Binder design against a DinB-like protein

A tyrosine, set just after a proline in an early helix, is the landmark of this site on a DinB-like domain-containing protein from the Bacteroidota/Chlorobiota group. The binder is a 79-residue minibinder with three helices.

Target: MVERPQPAEHIPYYTKYIDLVPETDVILAMSSEIVRTAEYLRSLPQSAGEKRYAPGKWSVKEVVGHMIDTERVMGQRALFFARKTPHALPGYEPDDWVNASTFGKQSMEDLISEFENVRKGHVFMFKGFGPDVWSRKGIGSGNPFTVRALAFIIVGHERHHVAILKERYA

Starting binder: GKFDKEKYKKVKAKFEKYYAEYEEFEKKPEGDDDDREMERAFRKYFKENPGFADVTAKYFDLELARKEEEKEEEERRRQ

Predicted structure:
Amino acid sequence: MVERPQPAEHIPYYTKYIDLVPETDVILAMSSEIVRTAEYLRSLPQSAGEKRYAPGKWSVKEVVGHMIDTERVMGQRALFFARKTPHALPGYEPDDWVNASTFGKQSMEDLISEFENVRKGHVFMFKGFGPDVWSRKGIGSGNPFTVRALAFIIVGHERHHVAILKERYA
Amino acid sequence: GKFDKEKYKKVKAKFEKYYAEYEEFEKKPEGDDDDREMERAFRKYFKENPGFADVTAKYFDLELARKEEEKEEEERRRQ
């Protein structure tokens, strides 16, 4: 049974993502949402991957890459904290990571496929956690997270960025 | 048991104060809600409020301890 994270399970910055996940079954939300996201991204014209809605903003490919990067980081935190790792984990700078990336040179289909596989791995990882694991916590980028907060953040962060893609990159 | 009620009350109050202040900060003027601009603003906020993360972590530890004390007390009542 996975309860929603309490406010103290993360800093309030992440509340905006968690609020986008009203579901009571976060694992089902994870497995369902990636299907909808992949269908949406595959429906876009081939040239859409290069589109930016304003100068200096990420392209569609870079937004997708950012969603993948963020999920890998949050998933790694969830794994480490589920395994009772005592160490604080590093943070990252999304802008620096996108700038160092090759997302713009990759195909949309490769990015979508990577996203699907990363999500599938996390769905199985979270399904494997026993009920006592979900309240385990640790420090990432100097901030506290529980395993359950990280699961909700993954889904909410995806929903946040997909909404931006639909609203601003259309 | 071993649960420190006085510490809990103090840390909870600090957490609630920080949370309320952040909620007021989050109501920033109309603008671009791209993660890049918002994340820069939030990084600045937490840099200027360095105790927030520490208080949050302490409050969560105390919440877990409080819930465990309640569960143990409930089990004793059932026995």

Every structure and binding effect here comes from calculation, not experiment. Each design mutates the incumbent, the best binder so far, and is compared with it.

1. Q: In helix 1, E16 has no steady target contact; in helix 3, F60 rests on target A8, E9, K137 and T146. Would E16D with F60D likely compromise the binder's hold? A: Unlikely; the predicted hold tightens, and both mutations carry forward. D60 keeps A8 and forms a salt bridge with K137, which plausibly outweighs the nearby like charge of E9. D16 makes no steady contact.

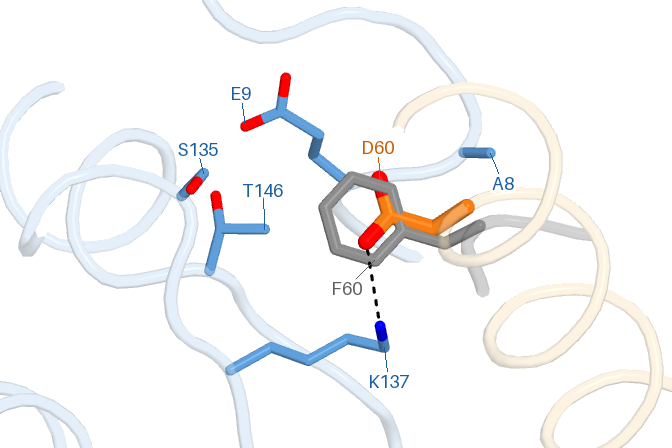
F60D beside target A8, E9, K137 and T146, with the old side chain gray, the new one orange and target residues blue. Each close-up shows one of several predicted models, with close polar atoms joined by dashes; the text goes by what most predictions agree on, which may be fewer bonds.

2. Q: K28 in helix 1 lacks steady contacts, while F42 in helix 2 lies against target I11, Y13 and Y14. Is the effect of K28A and F42V on affinity positive, negative or null? A: Positive, by prediction, and both are kept. V42 touches only Y13, A28 stays uninvolved, and binder E39 loses its hydrogen bond to Y13. These contacts do not explain the gain.

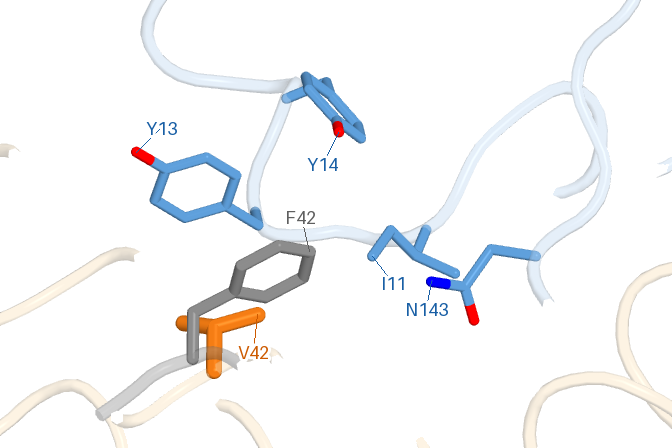
F42V with target I11, Y13, Y14 and N143.

3. Q: E26 in helix 1 grazes target Y13, and A53 in helix 3 skims G142, N143 and P144. Loop residue D35 pairs with target K16 and hydrogen-bonds to and rests on H160. In the model, do E26Y, D35S and A53I tighten or loosen the complex? A: They loosen it greatly, leaving no reliable pose. Serine cannot replace the charge facing K16, a possible cause, though either bulky newcomer might also crowd the interface.

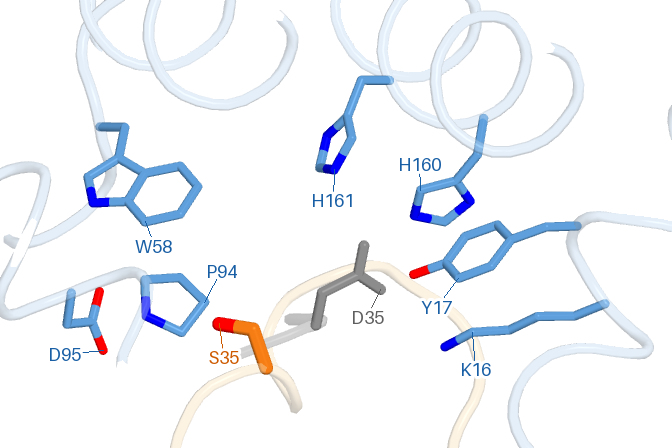
D35S near target K16, Y17 and H160.

4. Q: In helix 2, E39 lies on target Y13 and P94, and R40 pairs with D95; A57 in helix 3 touches target P144. True or false: with E39I, R40K and A57D, the binder holds less well than the incumbent. A: True; predicted binding is far weaker, with no dependable placement. Lysine preserves the charge, so suspicion falls more on branched isoleucine fitting poorly or aspartate pressing against a nonpolar proline.

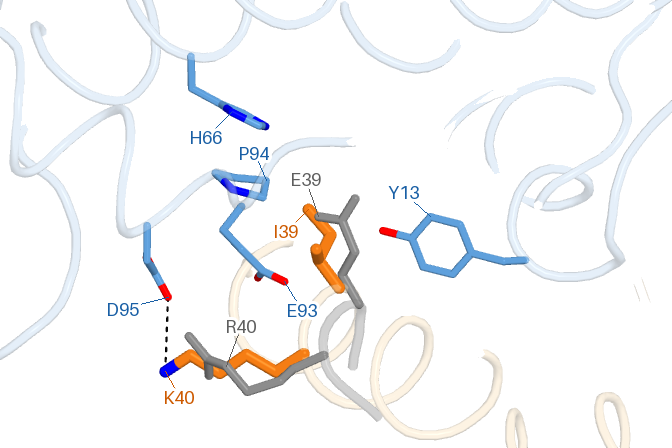
E39I and R40K with target Y13, E93, P94 and D95.

5. Q: Loop residue D33 pairs with target R168. In helix 3, F52 covers target P12, and D60 meets A8 and K137 near E9. How does the D33N, F52M, D60E variant bind compared with the incumbent? A: Far more weakly in the model, which finds no convincing pose. Losing a charge, removing a ring from the proline or lengthening an acid near E9 could each contribute.

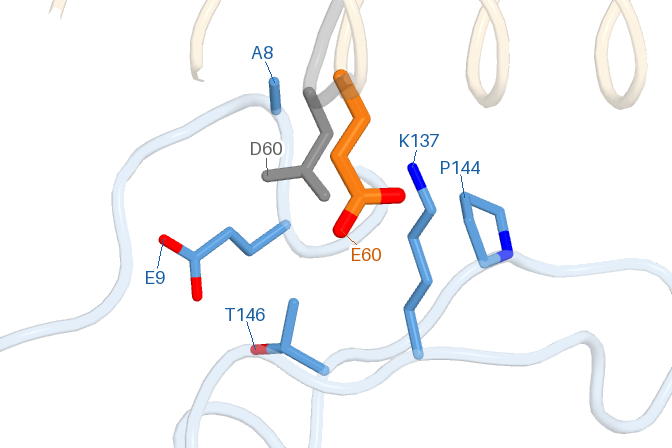
D60E with target A8, E9, K137 and P144.

6. Q: Along helix 2, E39 touches target Y13 and P94, R40 bridges to D95, and F46 sits on I11 and N143. Would E39G, R40Q and F46L likely compromise the hold? A: Yes, severely; no trustworthy complex is predicted. Glycine destabilizes helices, glutamine lacks arginine's charge, and leucine covers less than phenylalanine, but their shares cannot be separated.

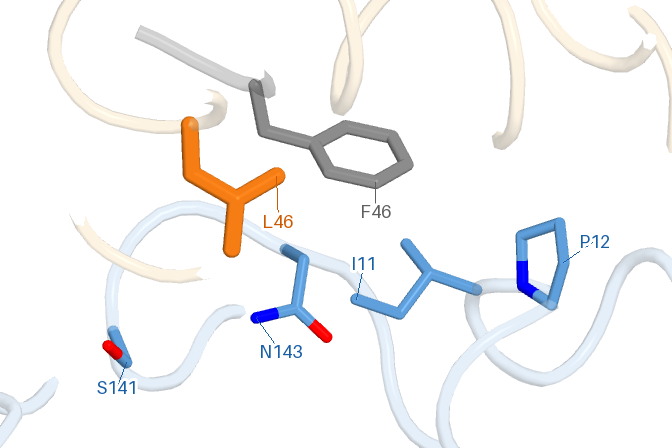
F46L with target I11, P12 and N143.

7. Q: In helix 2, E39 rests on target Y13 and P94, and R43 binds E93 and the Y92 backbone. T56 in helix 3 touches target A8 and P144. Is the effect of E39F, R43Q and T56I positive, negative or null? A: Positive for predicted affinity, giving a new incumbent. F39 lies on Y13 and P94, Q43 hydrogen-bonds to E93, and I56 adds I11 to its partners. Nonpolar side chains probably suit these greasy patches, although no mutation is tested alone.

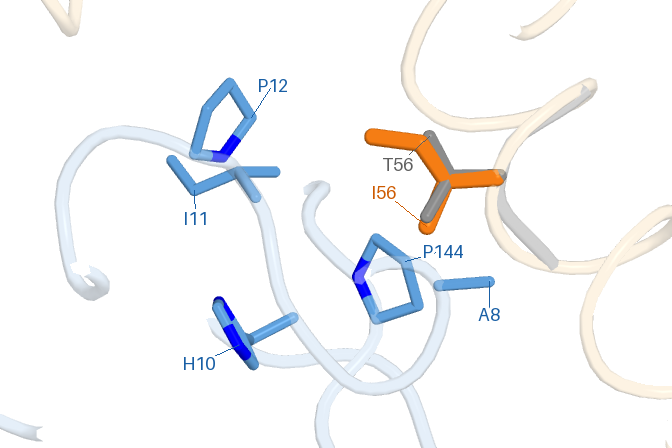
T56I with target A8, I11 and P144.

8. Q: Loop residue D32 has no steady partner, F39 lies on target Y13 and P94, and Y59 in helix 3 touches A8. In the model, do D32I, F39M and Y59L tighten or loosen the complex? A: Neither, so the incumbent stays. M39 keeps P94 but loses Y13, L59 still touches A8, and I32 has no steady partner. A new salt bridge from binder K67 to target E3 may offset the lost packing.

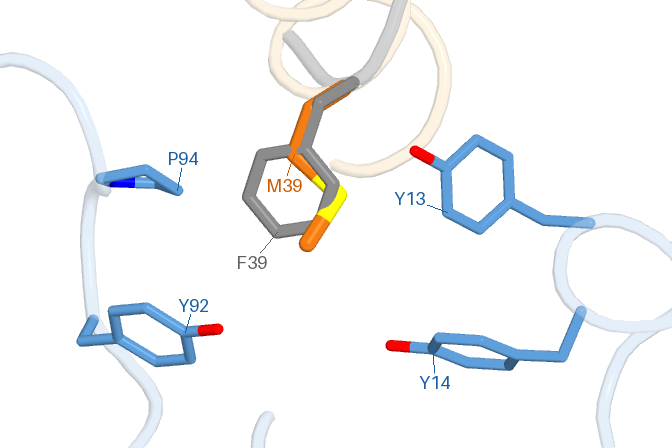
F39M with target Y13, Y92 and P94.

9. Q: P29 in helix 1 and A65 in helix 3 lack steady contacts, while A53 skims target G142, N143 and P144. True or false: with P29N, A53S and A65L, the binder holds less well. A: False; it is predicted to bind better, and all three carry forward. S53 hydrogen-bonds to N143, while N29 and L65 stay uninvolved. The binder's loop also shifts: the D32 backbone bonds to target R168, D34 trades target K57 for Y53, and D35 stops packing on H160. Either the serine or this shift could explain the gain.

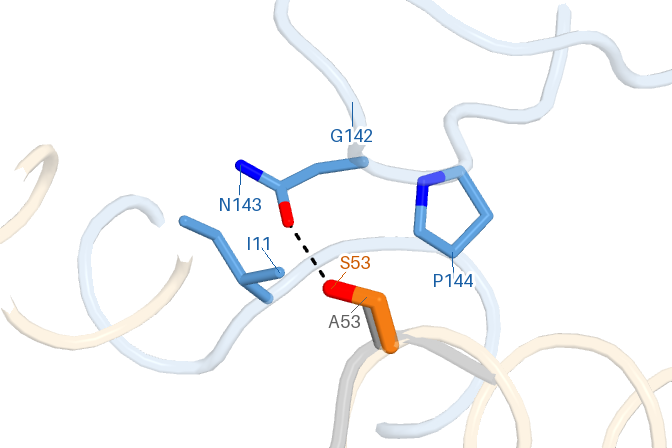
A53S with target G142, N143 and P144.

10. Q: R40 forms a salt bridge with target D95, and S53 hydrogen-bonds to N143. How does the R40Y, S53L variant bind compared with the incumbent? A: More weakly, by prediction, so it is dropped. Y40 rests on P94 and hydrogen-bonds to D95 without a charge, and L53 only brushes its neighbors. The binder's loop contacts reshuffle, and its Y22 leaves target Y13. Giving up the salt bridge and the serine's bond plausibly costs more than the bulk returns.

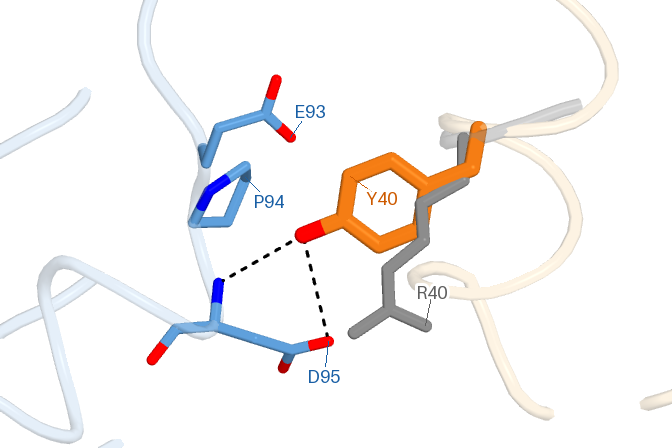
R40Y with target E93, P94 and D95.

11. Q: The D32 backbone bonds to target R168, R40 pairs with D95, and E69 in helix 3 has no steady contact. Would D32V, R40K and E69A likely compromise the hold? A: Unlikely; the predicted hold is about the same, and the incumbent remains. K40 preserves the salt bridge, suggesting either base serves. V32 loses the R168 bond, A69 stays uninvolved, and binder D34 leaves target Y53 and I164 for K57.

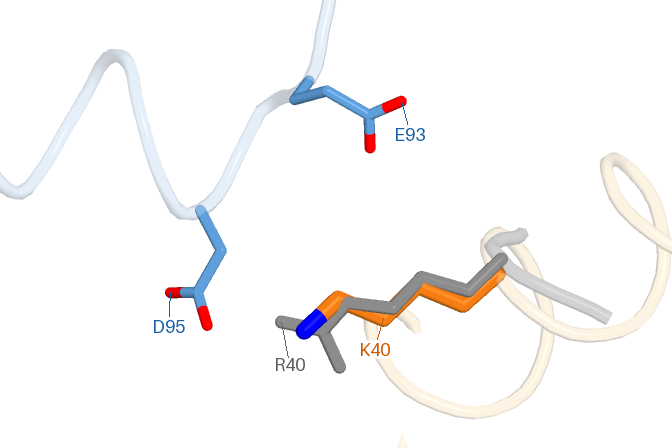
R40K with target E93 and D95.

12. Q: Neither K9 in helix 1 nor E69 in helix 3 steadily touches the target. Is the effect of K9D and E69A positive, negative or null? A: Essentially null in the prediction, and neither is kept. Both positions remain off the interface, which probably explains why their charges matter little. Binder D34 loses its packing on target I164 without evident cost.

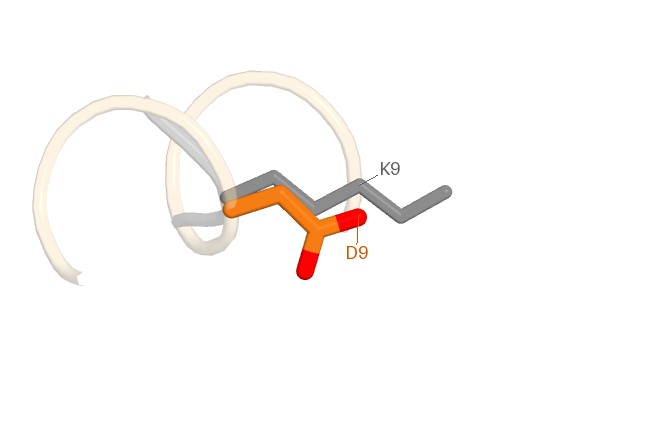
K9D, with no target residue close enough to be drawn.

13. Q: In helix 2, Q43 hydrogen-bonds to target E93, and F46 lies on I11, P12 and N143. In the model, do Q43M and F46W tighten or loosen the complex? A: They loosen it, so the incumbent stands. M43 loses the E93 bond and only grazes the target, while W46 gains no partners. Binder R40 picks up E93, and the loop gives up its bonds to target Y53 and from D32 to R168. The missing polar group at 43 or an oversized ring at 46 may be responsible.

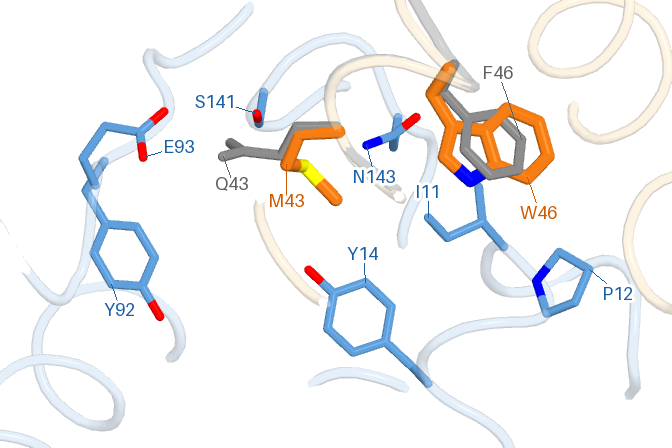
F46W and Q43M with target I11, P12, E93 and N143.

14. Q: K10 in helix 1 and G51 in helix 3 lack steady contacts, and R40 bridges to target D95. True or false: with K10A, R40K and G51S, the binder holds less well. A: False; predicted binding is about equal, and nothing carries forward. K40 again pairs with D95, while A10 and S51 make no steady contact. Binder D33 takes up target R168 and D34 swaps Y53 for K57, suggesting the loop has comparable alternative arrangements.

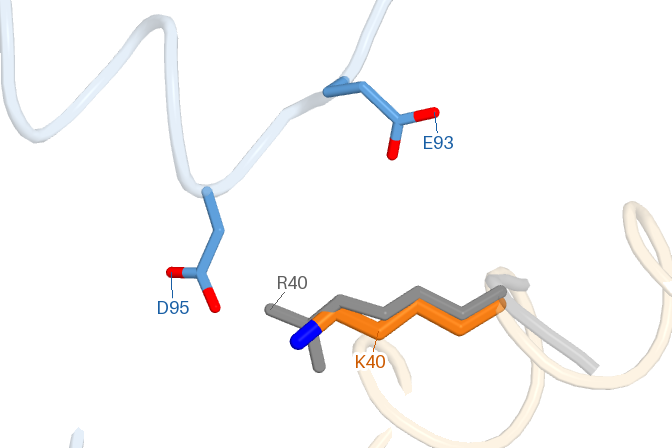
R40K beside target E93 and D95.

15. Q: Y22 in helix 1 covers target P12 and Y13. Loop residue D34 engages target Y53, I164 and R168, and F39 lies on Y13, Y92 and P94. How does the Y22R, D34S, F39L variant bind compared with the incumbent? A: Far more weakly by prediction, with no credible pose. Removing both rings around Y13 along with an acid facing R168 probably strips too much at once.

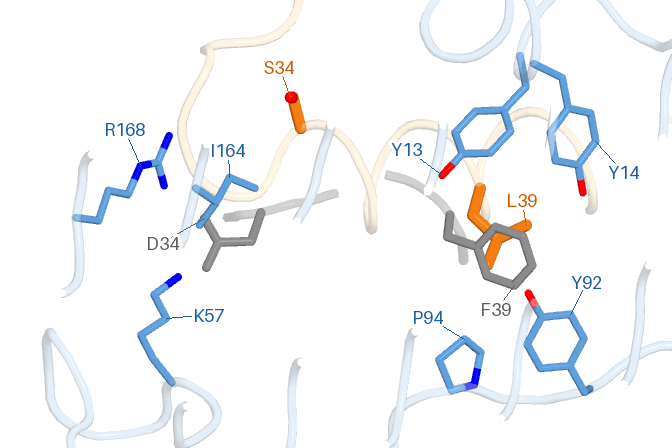
F39L and D34S, laid onto the earlier design's pose, with target Y13, Y92, P94, I164 and R168.

Design 9 is the overall best, predicted to bind far better than the start, with a confidently modelled interface. It carries E16D, K28A, P29N, E39F, F42V, R43Q, A53S, T56I, F60D and A65L.

Final binder: GKFDKEKYKKVKAKFDKYYAEYEEFEKANEGDDDDREMFRAVQKYFKENPGFSDVIAKYDDLELLRKEEEKEEEERRRQ

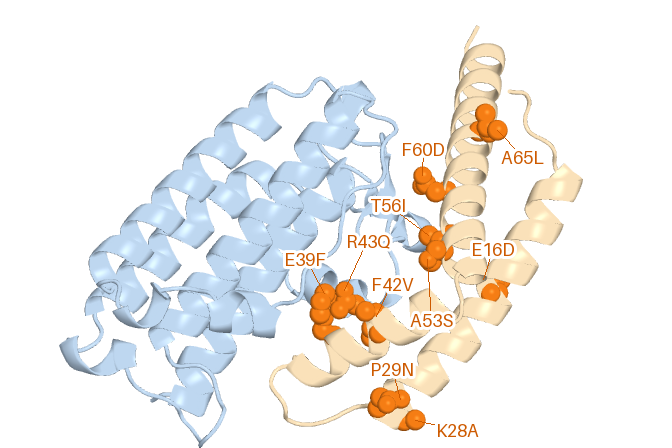
The final complex, with the target pale blue, the binder pale orange and side chains that differ from the start as orange spheres.

The predictions favor nonpolar cover over the target's A8, I11, P12, Y13, P94 and P144. The binder supplies rings at 15, 19, 22, 39, 46 and 52, valine at 42 and isoleucine at 56. Methionine at 39 and leucine at 59 appear tolerable.

Around that core, they favor complementary polar groups: binder D34 and D35 facing target R168 and K16, R36 and either base at 40 facing D95, and D60 and D61 facing K137. Glutamine at 43 and serine at 53 offer hydrogen bonds to target E93 and N143.

The predicted losses caution against removing the acids at 34 and 35, neutralizing 40, putting bulky residues at 53 or charge at 57, and replacing the rings at 22, 46 and 52. Because these mutations came in groups, each warning is an inference.